# Side-chain swaps in a minibinder against ribosomal protein uL22

The target was the bacterial large ribosomal subunit protein uL22.

Target sequence: MQAKAVLRHTPTSPRKMRIVAGLIRGKQVDQAKAILMNSTKAASRNVMQTLKSAVANYSQKNPDTRAGDNDLFIKEIFVDEGPTIKRMLPAPMGRAYRIRKRSNHLTIIVDTVNPVS

Starting binder sequence: SEDMKKLNKLMKLVHEQVKEDGYEDEEFIDNVDLFALIFVAEFMDRNAKATPESLIKLFFYVIEEHADKFDNFDEEDVKKLYKIFKKALKKLNQ

Computed backbone of the complex, before any changes:
């Protein structure tokens, strides 16, 4: 049974996150980790964290399956632009102002390379 | 795999060489980081070997095929990165 992880409201640029996502789409988890470890940037750390969460969720859904990183692959990975987060902050002159923050949602779905019959 | 271990070490040496050569331009450093990700991904996709000739050929392939992914990465920057890459490659083979 496939497993999913979602990282919500990441502050990382959607352009950079989509580039990273495209590099690992369809790869085995061990291969994807090998690629991601070559970057020191927040986008790669966020993708790595979400990937690890998807693998952990797979183990929870499939407790009788001992799938390792070379048995799982990235079935789906995509970045959605989340809603613009608006905040009302008091200004020094008592006037409220808005801060617009854009957030992104990263979704990773993993499954086995060879489904067990 | 042994070739993947060499490749990951090569990219680590590239990042170290950037620091040793004193590059401080954040945009250049970001492009080097992205280059490292793409280089490793393309190495896997092409089933390339970790020989000097294959790695140099892959360098130019990545620069040419993924040019649109880099930010303000001109010919001078490519020359800088190539020098960094060649130094790292020499260290890998020692």
């Amino acid at each position: 049974m496939q497993a999913k992880a979602v990282l919500r409201h990441t502050p990382t640029s959607p352009r950079k996150m989509r580039i990273v996502a495209g590099l690992i789409r369809g790869k085995q988890v061990d291969q994807a980790k090998a690629i991601l470890m070559n970057s020191t940037k927040a986008a790669s750390r966020n993708v790595m964290q979400t990937l690890k969460s998807a693998v952990a969720n797979y183990s929870q859904k499939n407790p009788d399956t001992r799938a390792g990183d070379n048995d799982l692959f990235i079935k789906e990975i995509f970045v959605d632009e989340g809603p613009t987060i608006k905040r009302m902050l008091p200004a020094p002159m008592g006037r409220a102002y808005r801060i617009r923050k854009r957030s992104n949602h990263l979704t990773i779905i993993v499954d086995t390379v060879n489904p067990v019959s | 795999s042994e070739d993947m271990k060499k490749l990951n070490k090569l990219m680590k040496l590239v990042h170290e060489q950037v620091k040793e050569d004193g590059y401080e331009d954040e945009e250049f450093i970001d492009n080097v980081d992205l280059f490292a990700l793409i280089f490793v991904a393309e190495f896997m996709d092409r089933n390339a070997k970790a020989t000097p000739e294959s790695l140099i050929k892959l360098f130019f392939y990545v620069i040419e095929e993924h040019a649109d992914k880099f930010d303000n990465f001109d010919e001078e920057d490519v020359k800088k990165l190539y020098k960094i890459f060649k130094k790292a490659l020499k260290k890998l083979n020692q």

Every structure and outcome here was a computed prediction, and none came from a laboratory measurement.

## Ala36Arg

Following Ala36Arg, the complex was predicted to be less stable. Ala36, on the binder's second helix, had only grazed target Asn38. The mutant could not be placed reliably on the target, so no new contacts explained the loss, and the starting design was kept.

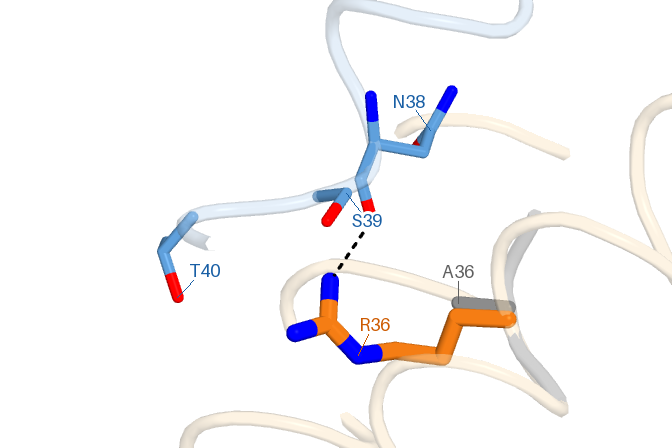
Ala36Arg beside target Asn38, Ser39 and Thr40, with the old side chain in gray, the new one in orange and target residues in blue. These views use one predicted model apiece and draw its polar contacts as dashes; some don't hold up in repeat predictions, and the text doesn't count them.

## Asp33Leu

With Asp33Leu made, binding was expected to be far poorer. Binder Asp33, on the second helix, had hydrogen-bonded to target Ser39 and the backbone of Thr40, while resting against Ser39 and Lys41. A leucine side chain cannot form such bonds, which may be why no dependable binding position emerged. The swap was dropped.

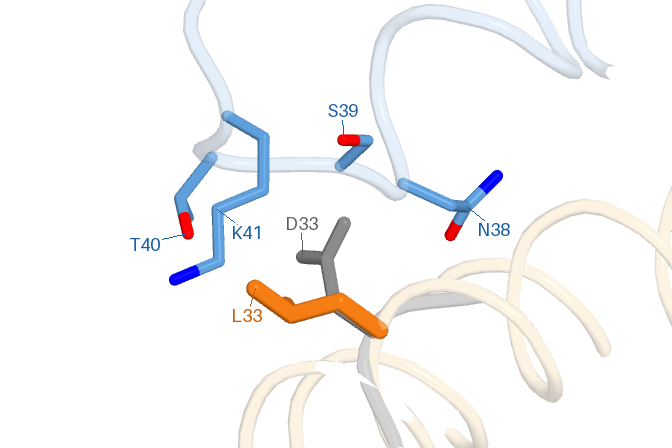
Asp33Leu laid onto the earlier design's pose, with target Asn38, Ser39, Thr40 and Lys41.

## Asp30Pro

As for Asp30Pro, predicted binding suffered badly. Binder Asp30 had formed salt bridges with target Lys16 and Lys41, whereas the mutant's placement was uncertain. Proline removed the negative charge and, lacking a backbone amide hydrogen, may also have disturbed the second helix. Aspartate stayed.

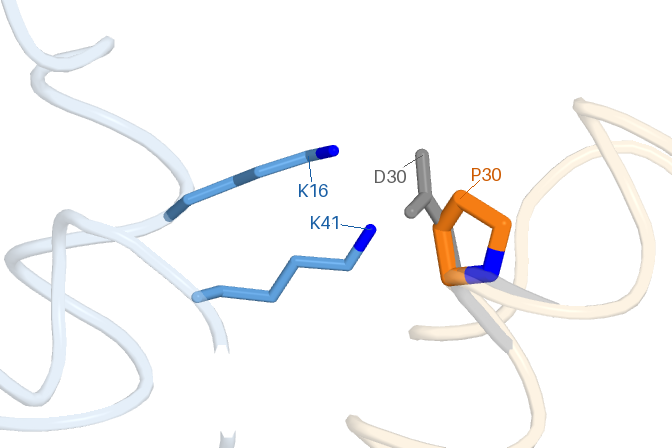
Asp30Pro superimposed on the earlier design's pose, with target Lys16 and Lys41.

## Ala36Leu

Ala36Leu on the target was a large predicted impairment. The binder alanine's faint touch on target Asn38 gave way to a complex with no trustworthy arrangement. A branched, nonpolar side chain was perhaps a poor neighbor for the asparagine's polar amide, and the swap was discarded.

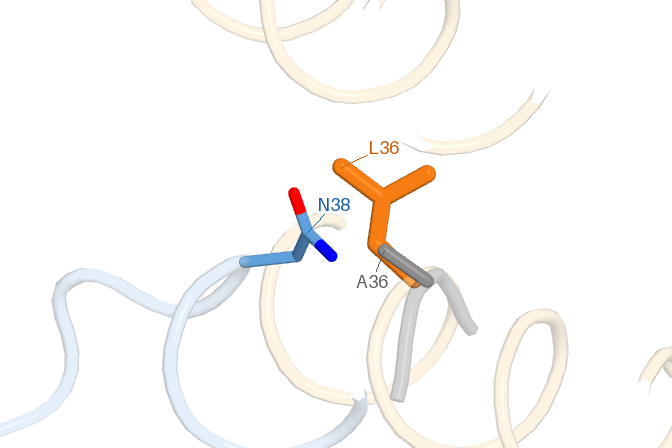
Ala36Leu next to target Asn38.

## Leu37Arg

Basically, Leu37Arg pushed predicted binding sharply downward. Binder Leu37, midway along the second helix, had lain against target Ile35 and Ser39, and the mutant had no clear docking position. Arginine probably brought a charge into a partly nonpolar site where shedding water would be costly. It was not kept.

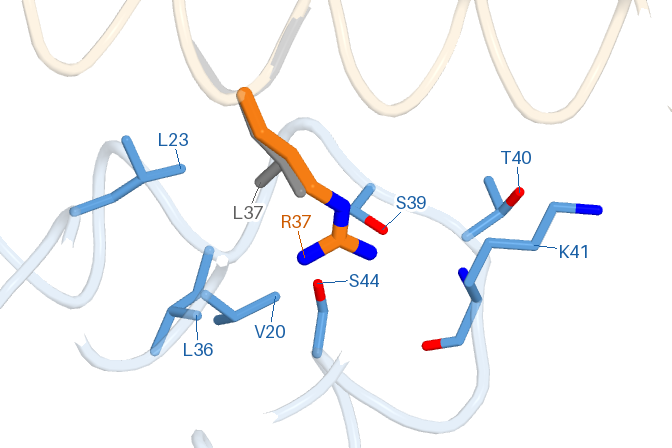
Leu37Arg laid onto the earlier design's pose, among target residues including Val20, Leu23, Leu36 and Ser39.

## Ala36Leu and Ala41Arg

The modelled interaction between the target and the mutant carrying Ala36Leu and Ala41Arg suffered greatly. On the binder, Ala36 had brushed target Asn38, and Ala41 had nestled against target Leu23 and Ile35. The mutant's contacts could not be assigned. Arginine seemed ill suited to that hydrophobic pair, but Ala36Leu had been very damaging alone, so the share due to Ala41Arg was unknown. Both swaps were dropped.

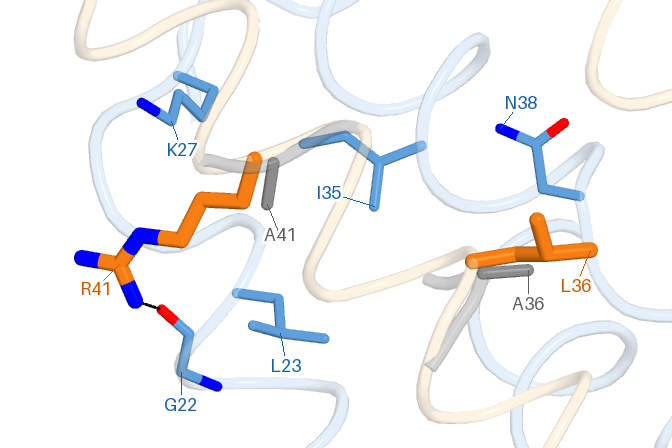
Ala41Arg and Ala36Leu with target Gly22, Leu23, Lys27, Ile35 and Asn38.

## Ile38Trp

Following Ile38Trp, the computed complex was much less stable. Ile38, on the binder's second helix, had made a hydrophobic contact with target Leu23. Tryptophan is also hydrophobic, yet the mutant found no convincing fit, suggesting that its rigid double ring was too bulky there. Isoleucine was retained.

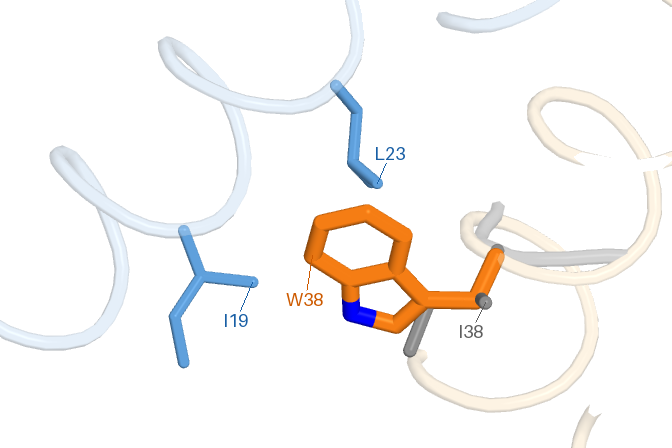
Ile38Trp overlaid on the earlier design's pose, with target Ile19 and Leu23.

## Lys69Ser

Once Lys69Ser was made, binding was expected to be much poorer. Lys69, on the binder's third helix, had leaned on target Ile19 and formed a backbone hydrogen bond with target Arg15. The mutant's position was unresolved. Lysine's long carbon stem can cover a nonpolar neighbor, and serine was plausibly too short to do so. The starting sequence remained the best design so far.

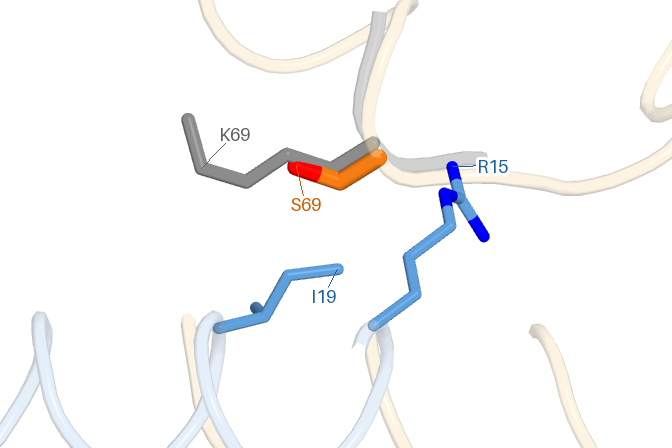
Lys69Ser near target Arg15 and Ile19.

## Asp33Gly and Ala41Asp

In the case of Asp33Gly with Ala41Asp, modelled binding suffered severely. No reliable complex was obtained. Glycine removed the binder side chain that had sat along target Ser39, Thr40 and Lys41, and it tends to loosen helices. Aspartate put a charge where binder Ala41 had met target Leu23 and Ile35. Either swap could have caused the loss, and neither was carried forward.

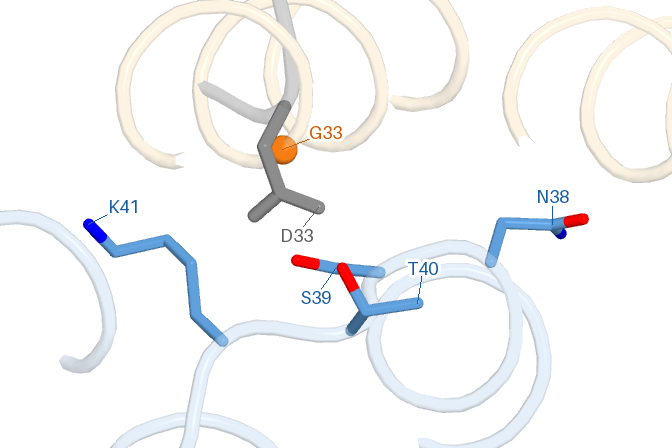
Asp33Gly with target Asn38, Ser39, Thr40 and Lys41.

## Leu37Met

Leu37Met on the target was a predicted improvement. Binder Met37 kept the leucine's contacts with target Ile35 and Ser39 and also reached Asn38. Its flexible, unbranched chain probably followed this surface more closely while staying nonpolar, unlike the arginine tried earlier. The gain came even though binder Asp33 lost its hydrogen bonds to target Ser39 and the Thr40 backbone. This mutant became the best design so far.

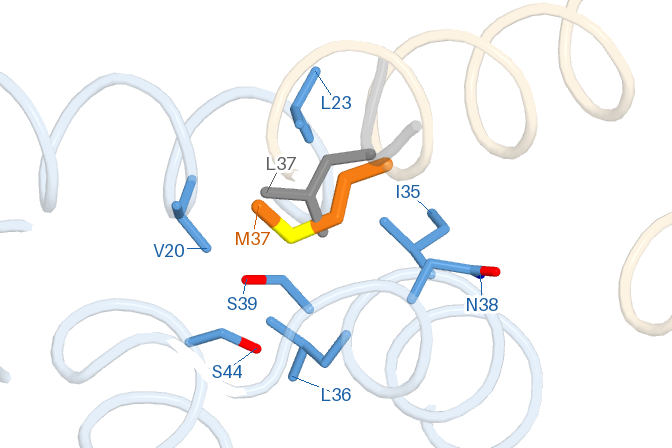
Leu37Met among target residues including Leu23, Ile35, Asn38 and Ser39.

## Lys69Arg

In essence, Lys69Arg drove predicted binding far downward. In the Leu37Met design, binder Lys69 rested on target Ile19, but with arginine the binder could not be positioned with confidence. The positive charge was preserved, so charge alone was evidently insufficient, and the broad guanidinium tip may have fitted poorly. The swap was rejected.

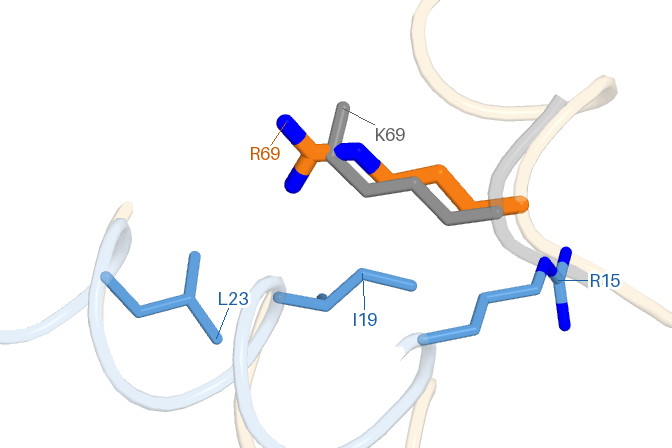
Lys69Arg with target Arg15, Ile19 and Leu23.

## Lys69Ile

The computed interaction between the target and the Lys69Ile mutant suffered heavily. Isoleucine offered a nonpolar replacement for the binder lysine's contact with target Ile19, yet no well-defined complex resulted. Together with serine and arginine, this suggested that the position depended on lysine's combination of reach, slender shape and charge. Lysine stayed.

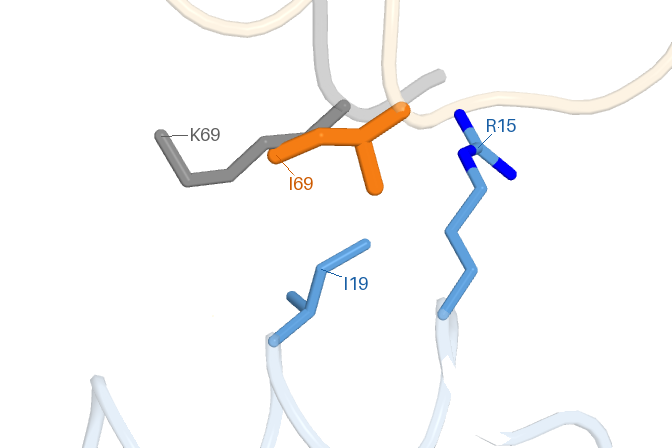
Lys69Ile beside target Arg15 and Ile19.

## Met44Tyr and Lys69Met

Following Met44Tyr and Lys69Met, the complex was predicted to be far less stable. Binder Met44, late in the second helix, had touched target Lys27, Gln31 and Ile35, while binder Lys69 had touched Ile19. The mutant gave no dependable contacts. Tyrosine's ring may have crowded its site, or the loss of lysine's charge may have mattered, but the two effects could not be separated. Both swaps were left behind.

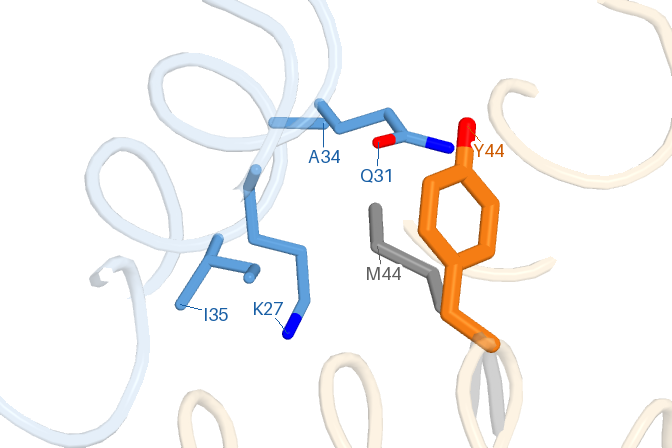
Met44Tyr laid onto the earlier design's pose, with target Lys27, Gln31, Ala34 and Ile35.

## Ala36Arg on the Leu37Met design

When Ala36Arg was made in the Leu37Met design, binding was expected to be better. Binder Ala36 had simply rested against target Asn38, whereas Arg36 kept that contact and hydrogen-bonded to both the asparagine's side chain and its backbone. These bonds apparently outweighed losses elsewhere: binder Met11 no longer touched target Asn38, binder His15 lost its hydrogen bond to that residue's backbone, and binder Asp33 parted from target Lys41.

The same swap had hurt the starting design, so its effect depended on binder Met37, which perhaps shifted how the helix sat against target Asn38. The mutant with both swaps became the best design so far.

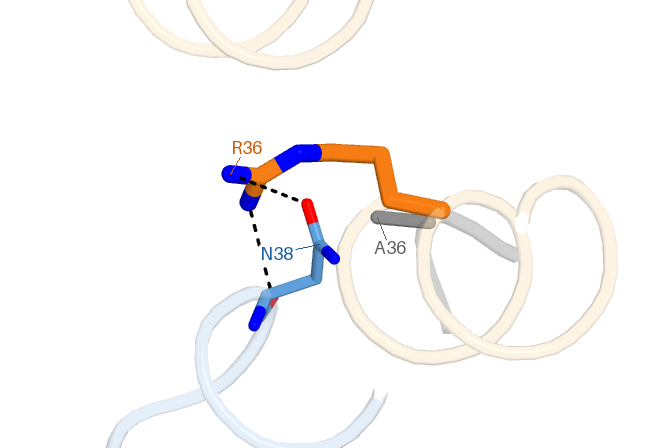
Ala36Arg next to target Asn38.

## Asn8Met

On the matter of Asn8Met, predicted binding improved. Asn8, on the binder's first helix, had hydrogen-bonded to target Asn38 in the starting design but by now had no consistent partner. Met8 lay against the target's Ala34 and Met37, so the longer, nonpolar side chain probably helped by extending hydrophobic contact along that target helix. The swap was carried forward.

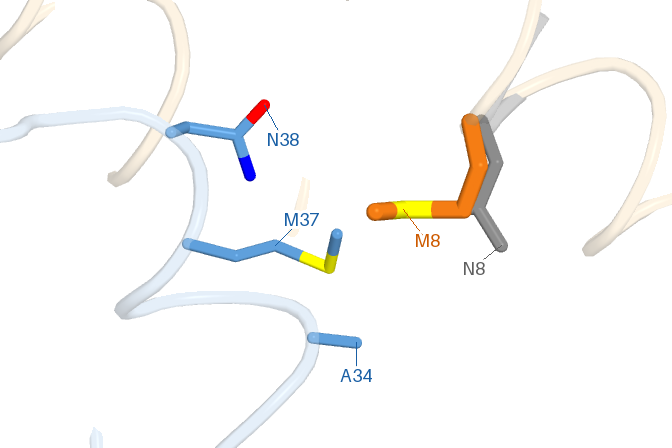
Asn8Met with target Ala34, Met37 and Asn38.

## Met44Ile and Glu64Lys

Met44Ile with Glu64Lys on the target was a computed improvement. Binder Ile44 met the same target residues as the methionine had: Lys27, Gln31 and Ile35. Binder Val40 gained a contact with target Ala34, while binder Asp30 stopped nestling against target Lys41, though a salt bridge linked them. Position 64, on the binder's third helix, had no lasting target contact before or after.

The compact isoleucine may have let the helix settle closer, and the charge reversal may have acted indirectly, but neither swap was tried alone. Both were kept.

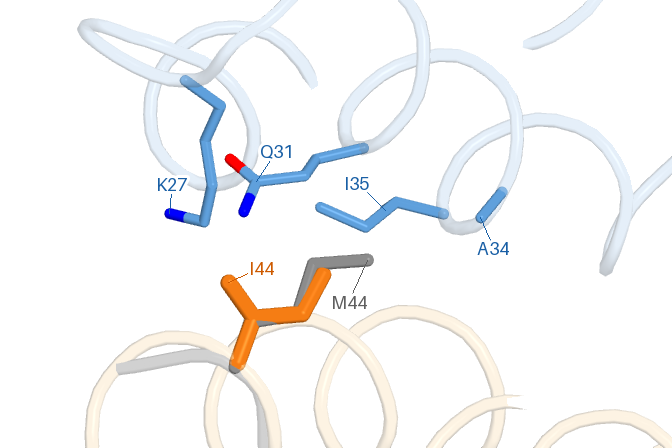
Met44Ile with target Lys27, Gln31, Ala34 and Ile35.

## The resulting design

The best design overall carried Asn8Met, Ala36Arg, Leu37Met, Met44Ile and Glu64Lys. It was predicted to bind far better than the starting design, with a confidently modelled interface.

Final binder sequence: SEDMKKLMKLMKLVHEQVKEDGYEDEEFIDNVDLFRMIFVAEFIDRNAKATPESLIKLFFYVIKEHADKFDNFDEEDVKKLYKIFKKALKKLNQ

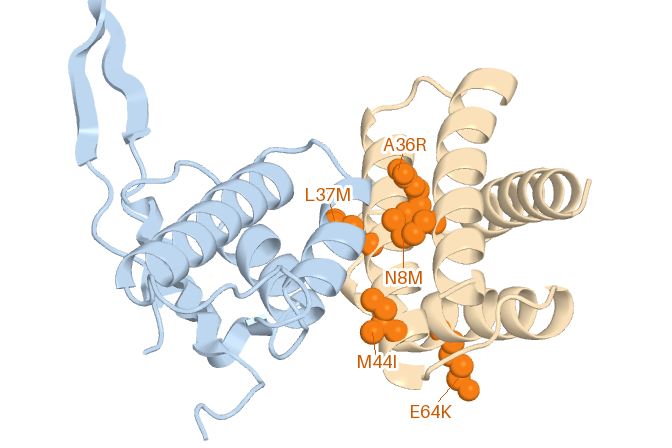
The whole final complex, with the target in pale blue, the binder in pale orange and the side chains that differ from the start as orange spheres.

## What this target wanted from a binder

The predictions favored a nonpolar face on the binder's second helix, with Met37, Ile38, Val40, Ala41 and Ile44 covering the patch around target Leu23 and Ile35. Flexible methionine suited binder position 37, and another at position 8 extended the coverage to the target's Met37. A long hydrogen-bond donor, arginine, suited binder position 36 opposite target Asn38, but only once Leu37Met was present.

Around this core, the favored design met the target's positive charges with acidic side chains. Binder Glu26 and Asp30 paired with target Lys41, Asp45 with target Lys27, and Asp71 with target Arg15 and Lys16, while binder Asp68 made a backbone hydrogen bond with Arg15. Of these binder residues, only Asp30 was varied. The predictions also favored keeping binder Asp33 beside target Ser39, and binder Lys69 against target Ile19.

The binder changes they disfavored were proline at 30, leucine at 33 or 36, arginine at 37, tryptophan at 38 and every replacement tried for Lys69. Charged residues at 41, glycine at 33, tyrosine at 44 and methionine at 69 appeared only in losing double mutants, so the case for avoiding each of them was less certain.